# Editing a nanobody against an Azospirillum transhydrogenase-like protein

A methionine sat at the heart of this site, in a strand of the target, just after a glutamine, an alanine and a lysine. The target was an NAD/NADP transhydrogenase alpha subunit-like protein from Azospirillum, possibly a single domain of it, and the binder was a nanobody.

The target sequence: MKTFILSDDAMGRPSAVLPAPTTTFTIVLSPGQAKMAPVPTGARVVLFSASAPFWARIGETAAVPTADVLDGNGPEANPVARALEGASLIGLAAASACAVSLSFYR

The starting nanobody: QVQLQESGGGLVQAGESLRLSCAASGGTFSNYAMGWFRQAPGKEREFVASITPSGDGQYAMDFVKGRFTISRDNSKNTLYLQMNSLKPEDTAVYYCAAVESLILDNGPSGYDYWGQGTQVTVSS

Predicted complex (target, then binder):
Amino acid sequence: MKTFILSDDAMGRPSAVLPAPTTTFTIVLSPGQAKMAPVPTGARVVLFSASAPFWARIGETAAVPTADVLDGNGPEANPVARALEGASLIGLAAASACAVSLSFYR
Amino acid sequence: QVQLQESGGGLVQAGESLRLSCAASGGTFSNYAMGWFRQAPGKEREFVASITPSGDGQYAMDFVKGRFTISRDNSKNTLYLQMNSLKPEDTAVYYCAAVESLILDNGPSGYDYWGQGTQVTVSS
Repeated sequence: MKTFILSDDAMGRPSAVLPAPTTTFTIVLSPGQAKMAPVPTGARVVLFSASAPFWARIGETAAVPTADVLDGNGPEANPVARALEGASLIGLAAASACAVSLSFYR
Repeated sequence: QVQLQESGGGLVQAGESLRLSCAASGGTFSNYAMGWFRQAPGKEREFVASITPSGDGQYAMDFVKGRFTISRDNSKNTLYLQMNSLKPEDTAVYYCAAVESLILDNGPSGYDYWGQGTQVTVSS
């Protein structure tokens, strides 16, 4: 698992890019399906990428919302990057067929 | 391959506690993600809680969060559900389920092996 630190440029200075991940999971969701992916030991950051829109919650079950959620516990639509803060699971859900790539950094 | 048998169900009063057990035999228990589901009469099976093969990751649904705790003892090949502050709406048949996977599915189709169920009845 790579560390979440920017790669150096040709002059040894920090660049605008992360190194390619070496610890990735792919979660396949059927329409309306929800799953929870394990967080690998030592991971501190997750990056998301997906083939279609999805909903996520760190440390909690995710679902596709069907009504307004105003209690502060709404899932996130299409998050890009999140600190895991000790969470051991990531909840994922999608309304359409969706493959979610999870890339982990320490 | 793996065979599952639930125990510990019964009749309790609202506000009381109950501990369910699921004994596993056959196969290697520590290779399996485990889940608890429940089914009230005339309803579909409902996901309650799940736990990873190692026990390092665990989760319970919001409707039981803070009241139910899933755990496992891989040395005893046993899955547990500690149910506290029971309510009449918790009345159901409780099932344990297993799948050889690191991914926890919240739906019953994600599990390959099932116990026979144990009845939990909570009176008001």

Nothing here was measured: a model predicted every structure, and every outcome was its verdict on the interface. Positions were numbered straight along each chain, without an antibody numbering scheme.

That methionine was the target's M36. At the start, the binder's CDR3 lay along its strand, with I103 against the target's I27 and K35, L104 bonded to the backbone of M36, and D105 reaching Q33. Y59, in CDR2, met the target's M36, E60 and T61, while framework residue K65 formed a salt bridge with E60. Each round edited the current lead, initially this starting design.

## Round 1: L to S at position 104

Following L to S at position 104, predicted binding was reduced. This CDR3 leucine had shared a backbone hydrogen bond with the target's M36 and rested against L89. With serine, the model could not place the binder reliably. Serine offers the same backbone, so the missing hydrophobic side chain probably mattered.

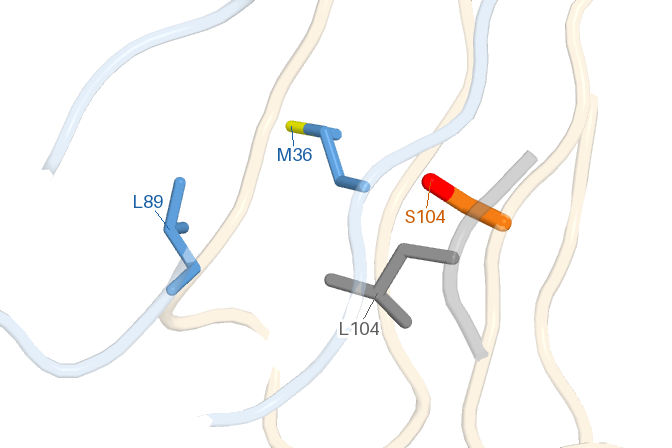
L to S at position 104 beside the target's M36 and L89, with the old side chain gray, the new one orange and target residues blue, as in all the close-ups. Dashes in these pictures mark polar contacts in a single prediction; a bond that most other predictions lack is treated as absent in the text.

## Round 2: D to S at position 56, Y to K at position 59

The binder bearing these CDR2 edits was expected to stick less well than the current lead. D56 had only grazed the target's S88, whereas Y59 had leaned on M36, E60 and T61 and hydrogen-bonded to E60 and the T61 backbone. No dependable arrangement emerged, and this round alone could not assign the blame.

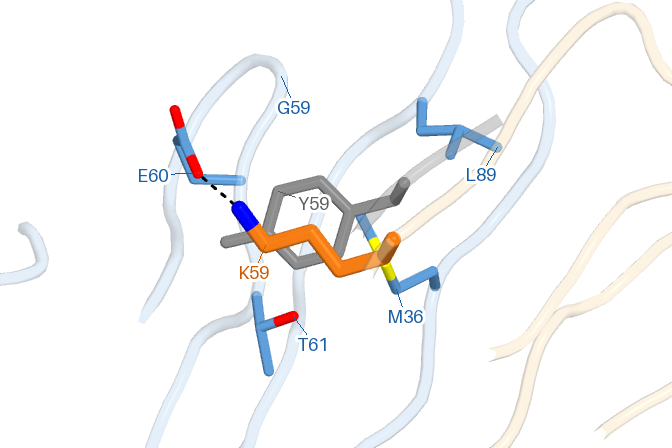
Y to K at position 59, with the target's M36, E60 and T61.

## Round 3: Y to K at position 59

We next looked at the lysine alone, and the computed result was a loss relative to the current lead. The binder again lacked a trustworthy placement, so this edit was enough to do harm. Although the target's E60 offered an opposite charge, lysine probably suited the nonpolar surface of M36 poorly.

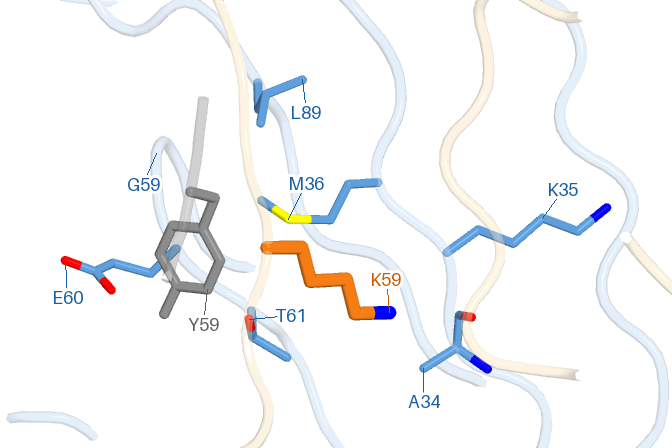
Y to K at position 59, among the target's K35, M36, E60 and T61.

## Round 4: D to N at position 105

After D to N at position 105, modelled binding weakened. The CDR3 aspartate had hydrogen-bonded to the target's Q33 and lain against K35; with asparagine, the complex became uncertain. The two side chains are nearly the same shape, which suggested that negative charge was useful beside that lysine.

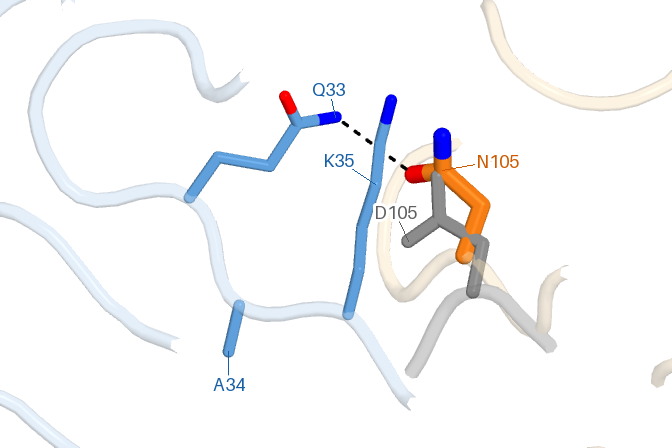
D to N at position 105, with the target's Q33, A34 and K35.

## Round 5: D to N at position 56, Y to W at position 59

This binder was predicted to hold on about as well as the current lead. N56 brushed the target's S88, as the aspartate had. W59 gave up the tyrosine's hydrogen bonds but covered the target's A34, K35, M36 and T61. The binder's L104 moved its contact from L89 to M36, N106 met A34, and K65 lost its salt bridge. Gains and losses apparently balanced, and the lead stayed.

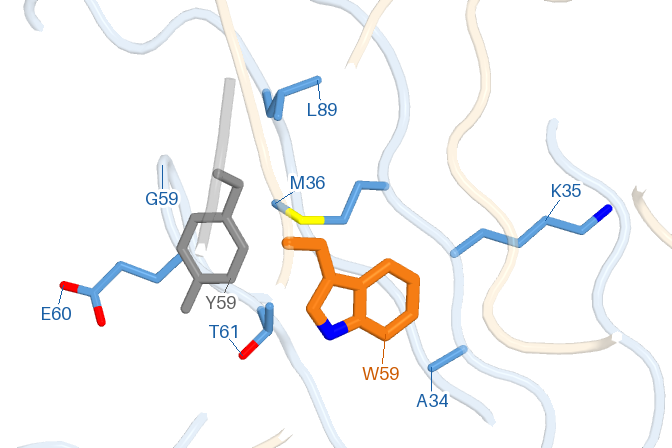
Y to W at position 59, against the target's A34, K35, M36 and T61.

## Round 6: L to Y at position 104

For tyrosine at position 104, the prediction was a loss against the current lead. Where leucine had fitted by the target's M36 and L89, the model now found no convincing fit. Taken with serine, this suggested that the position needed a nonpolar side chain of moderate size.

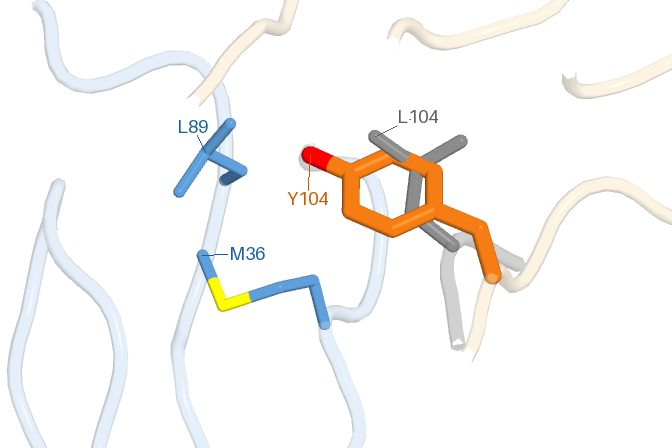
L to Y at position 104, near the target's M36 and L89.

## Round 7: Y to F at position 59, N to I at position 106

With these edits, computed binding fell. Phenylalanine removed the hydroxyl of Y59, while isoleucine replaced a CDR3 asparagine that had lightly touched the target's A34, M36 and T61. The binder's placement became unreliable. Since W59 had managed without the tyrosine's hydrogen bonds, their loss was not an obvious explanation, and either edit could have been responsible.

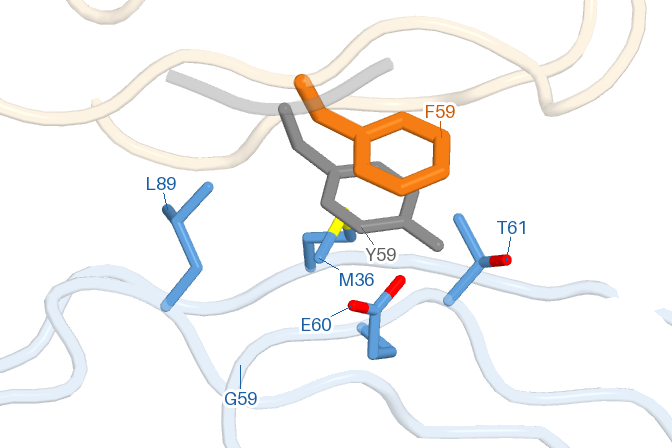
Y to F at position 59, with the target's M36, E60 and T61.

## Round 8: I to D at position 103

The binder carrying aspartate here was predicted to stick more weakly than the current lead. I103, in CDR3, had nestled against the target's I27 and K35, and its replacement left no credible complex. A nearby lysine evidently did not guarantee a home for an acid; this spot probably called for hydrocarbon.

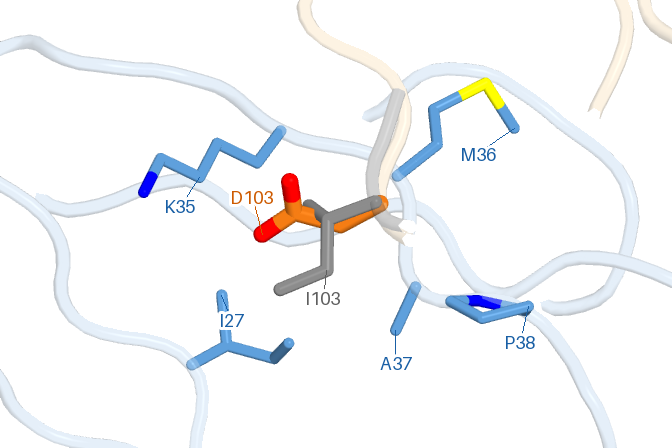
I to D at position 103, with the target's I27, K35 and P38.

## Round 9: Y to L at position 59, L to I at position 104

For this pair, the modelled result was rough parity with the current lead. The binder shifted, putting L59 against the target's A34 and T61. I104 kept the backbone bond to M36 and leaned on that residue instead of L89. The binder's N106 gained contact with A34, and K65 lost its salt bridge. Aliphatic side chains were thus tolerated together at these positions, but neither edit was kept.

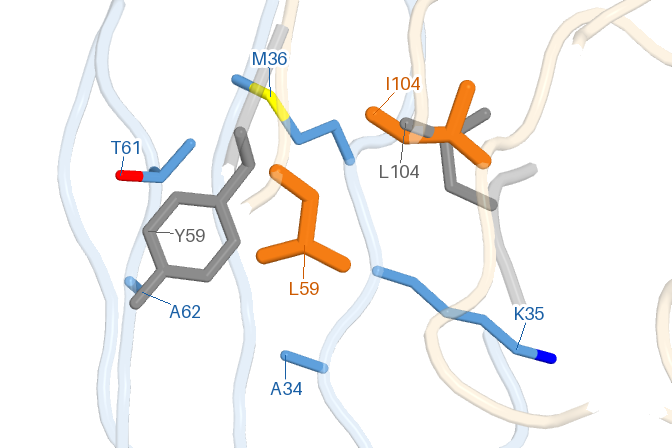
Y to L at position 59 and L to I at position 104, with the old binder overlaid on the new pose near the target's A34, M36 and T61.

## Round 10: Y to M at position 59

Following Y to M at position 59, predicted binding was greatly enhanced. The binder shifted, and M59 lay across the target's A34, K35, M36 and T61. Elsewhere on the binder, T52 reached L89, L104 traded L89 for M36, and N106 hydrogen-bonded to the A34 backbone. The tyrosine's hydrogen bonds and the K65 salt bridge disappeared.

Tryptophan had touched the same residues without any such gain, so coverage was not the whole story. Perhaps methionine's slim, flexible chain let CDR3 settle better against the strand. This design became the current lead.

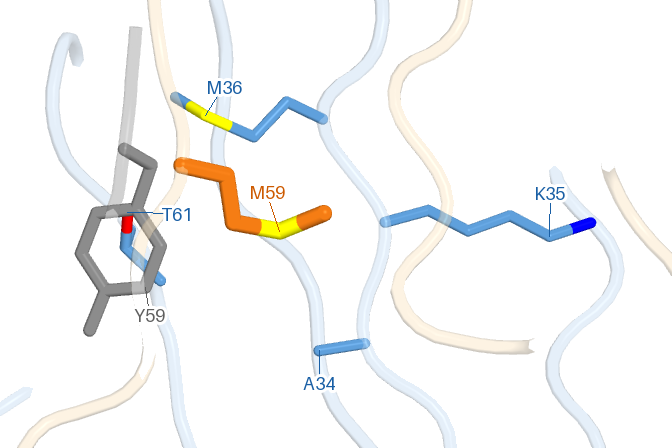
Y to M at position 59, with the old binder overlaid on the new pose beside the target's A34, K35, M36 and T61.

## Round 11: D to K at position 105

The binder with lysine here was expected to stick far less well than the current lead. Aspartate had met the target's Q33 and K35; lysine left the model unsure where the binder belonged. Repulsion from K35 was a plausible cause, in keeping with the earlier cost of removing the negative charge.

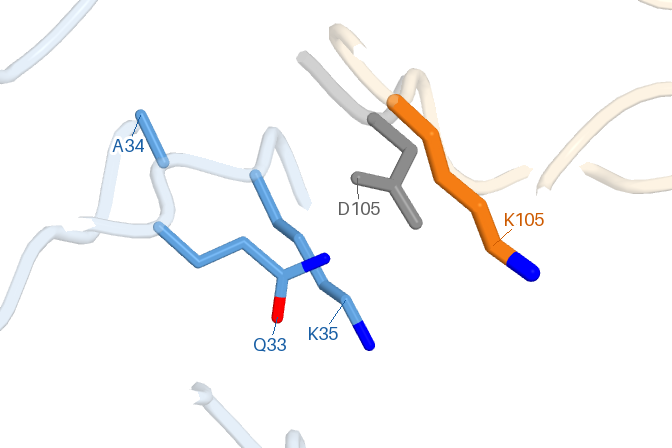
D to K at position 105, by the target's Q33, A34 and K35.

## Round 12: V to T at position 99, G to Y at position 107

Here the computed result was a gain over the current lead. Neither original CDR3 residue had made steady contact with the target, and T99 made none either. Y107, however, rested against the target's S30 and Q33 and hydrogen-bonded to the P31 backbone. That extension of the interface was the likelier explanation, though the edits were never separated. Both were carried forward.

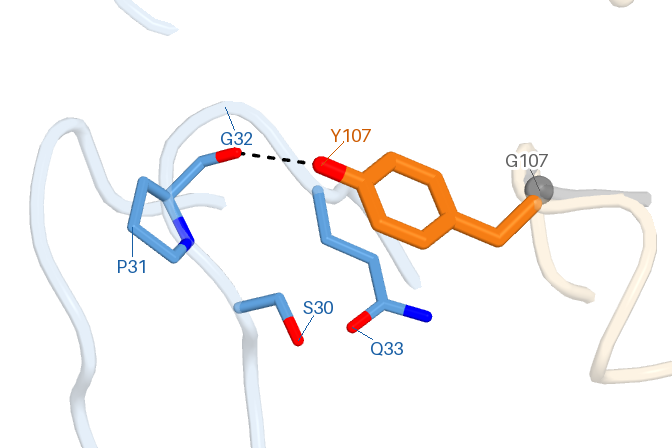
G to Y at position 107, with the target's S30, P31 and Q33.

## Round 13: L to E at position 104, N to T at position 106

After these edits, predicted binding dropped sharply. E104 retained the backbone bond and side-chain contact with the target's M36. T106 retained the asparagine's hydrogen bonds to A34 but lost its contact with Q33. So little changed that the contacts hardly explained the drop. An acid against methionine may have been costly, but threonine could also have contributed.

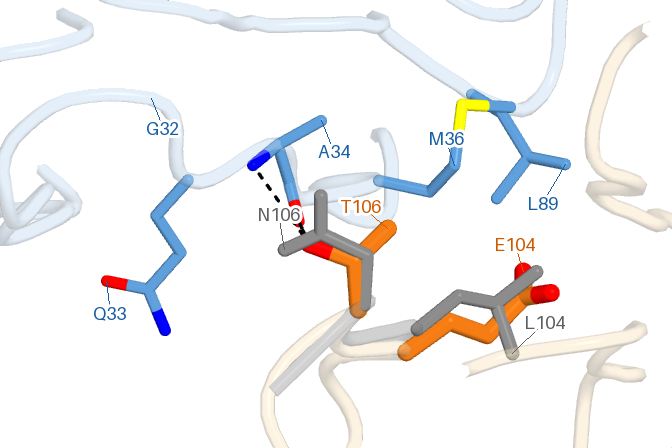
L to E at position 104 and N to T at position 106, with the target's Q33, A34 and M36.

## Round 14: N to Y at position 106, Y to L at position 107

This binder was predicted to hold on much more poorly than the current lead, and the model offered no secure placement for it. N106 had been bonded to the target's A34 backbone, and Y107 to that of P31. A ring at 106 might have crowded the strand, while leucine at 107 had no hydroxyl to offer; the effects could not be disentangled.

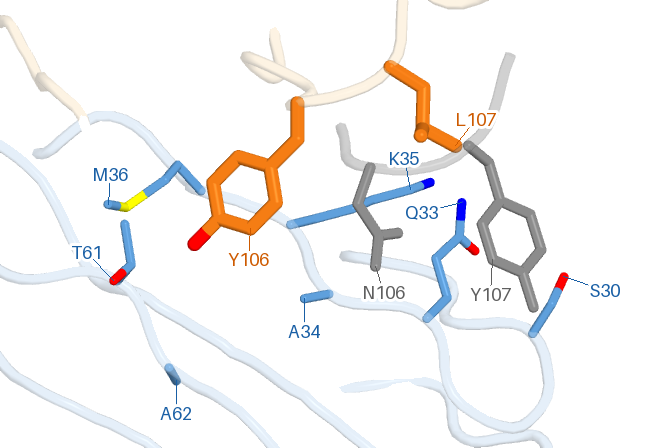
N to Y at position 106 and Y to L at position 107, near the target's S30, Q33 and A34.

## Round 15: A to V at position 33

For valine at this CDR1 position, the modelled result was a gain over the current lead. Neither side chain steadily touched the target, so contacts did not explain it. Valine may have supported the binding loops from within. The edit joined the lead.

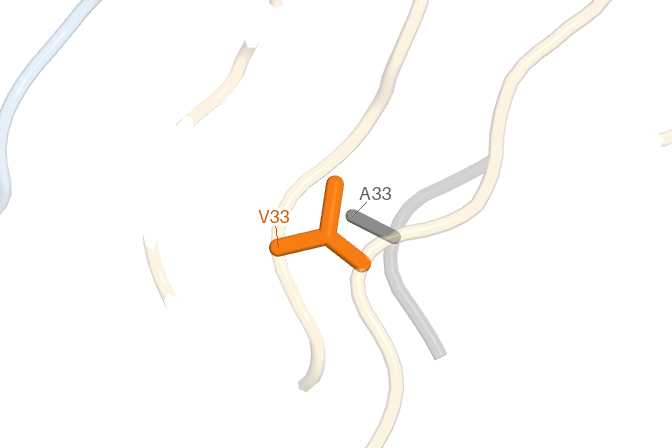
A to V at position 33 of the binder, with no target residue close enough to draw.

## Round 16: L to Y at position 104, Y to F at position 107

Following this pair, computed binding was greatly reduced. Y104 kept its hold on the target's M36 and added L89, while the binder's T52 lost L89 and D105 gained contact with Q33. F107 lay against G32 and Q33, giving up S30 and the hydrogen bond to P31. Tyrosine at 104 had already done harm alone in an earlier lead, so the missing hydroxyl at 107 could not simply take the blame.

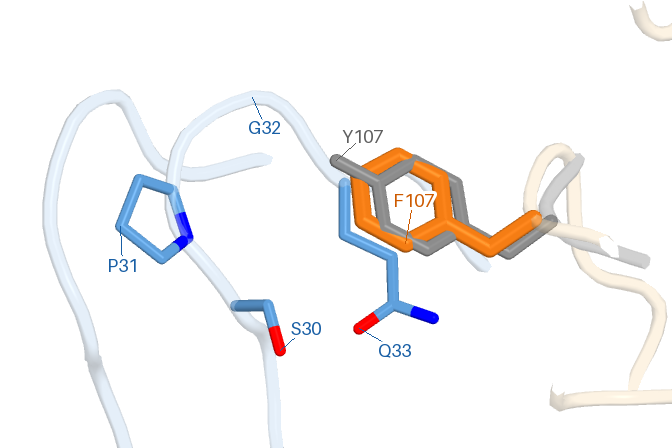
Y to F at position 107, with the target's S30, P31, G32 and Q33.

## Round 17: D to E at position 105

The glutamate-bearing binder was expected to stick less well than the current lead. E105 preserved the hydrogen bond to the target's Q33 and the contact with K35. However, the binder's L104 lost its side-chain contact with M36, and K65 came near the target's like-charged R57. The longer acid may have nudged the binder out of position.

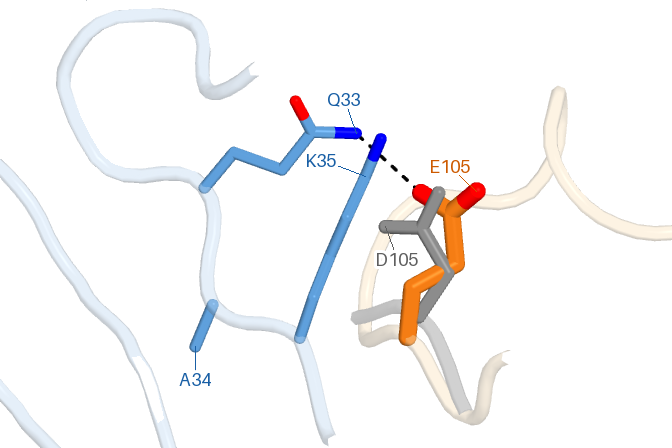
D to E at position 105, beside the target's Q33, A34 and K35.

## Round 18: L to G at position 102, D to E at position 105

With both edits, the prediction was a loss against the current lead. L102, in CDR3, had rested on the target's P38, whereas glycine only skimmed M36 and P38. E105 again met Q33 and K35, and the binder's N106 gained a hydrogen bond to the G32 backbone. Glutamate had been unfavorable alone, so glycine's share was unclear.

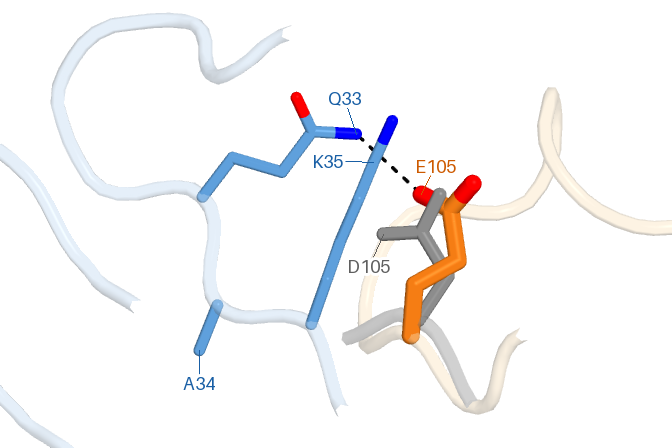
D to E at position 105, with the target's Q33, A34 and K35.

## Round 19: Q to G at position 58

After Q to G at position 58, predicted binding was essentially unaltered. This CDR2 glutamine had only brushed the target's M36 and T61, and glycine brushed those and L89. The side chain apparently contributed little, and the lead stood.

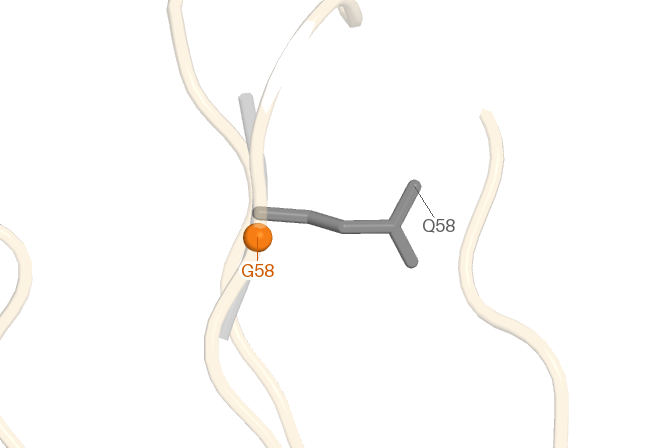
Q to G at position 58, with no target residue close enough to draw.

## What the predictions favored

The best design overall came from round 15. It carried A to V at position 33, Y to M at position 59, V to T at position 99 and G to Y at position 107. Its predicted binding was far better than the start's, and the model was confident in its interface.

The final nanobody: QVQLQESGGGLVQAGESLRLSCAASGGTFSNYVMGWFRQAPGKEREFVASITPSGDGQMAMDFVKGRFTISRDNSKNTLYLQMNSLKPEDTAVYYCAATESLILDNYPSGYDYWGQGTQVTVSS

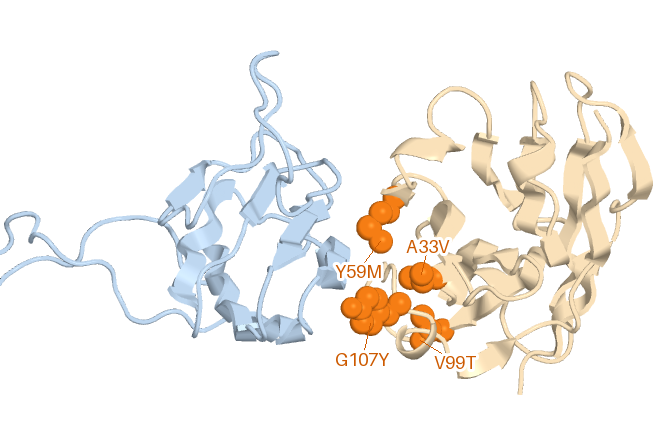
The whole final complex, with the target pale blue, the binder pale orange and side chains that differ from the start as orange spheres.

The predictions favored a CDR3 laid along the target's Q33 to M36, with backbone hydrogen bonds from binder positions 104 and 106. They favored isoleucine at 103 against K35, a medium aliphatic side chain at 104 against M36, and a short acid at 105 beside Q33 and K35. Asparagine at 106 and tyrosine at 107, reaching toward P31, belonged to the preferred arrangement, although neither was tested alone. L102 and T52 supplied flanking contacts with the target's P38 and L89.

Outside CDR3, the predictions favored flexible, nonpolar methionine at 59, even at the price of hydrogen bonds and a salt bridge, and valine at 33 away from the interface. They argued against lysine at 59, aspartate at 103, serine or tyrosine at 104, and neutralizing, reversing or lengthening the acid at 105.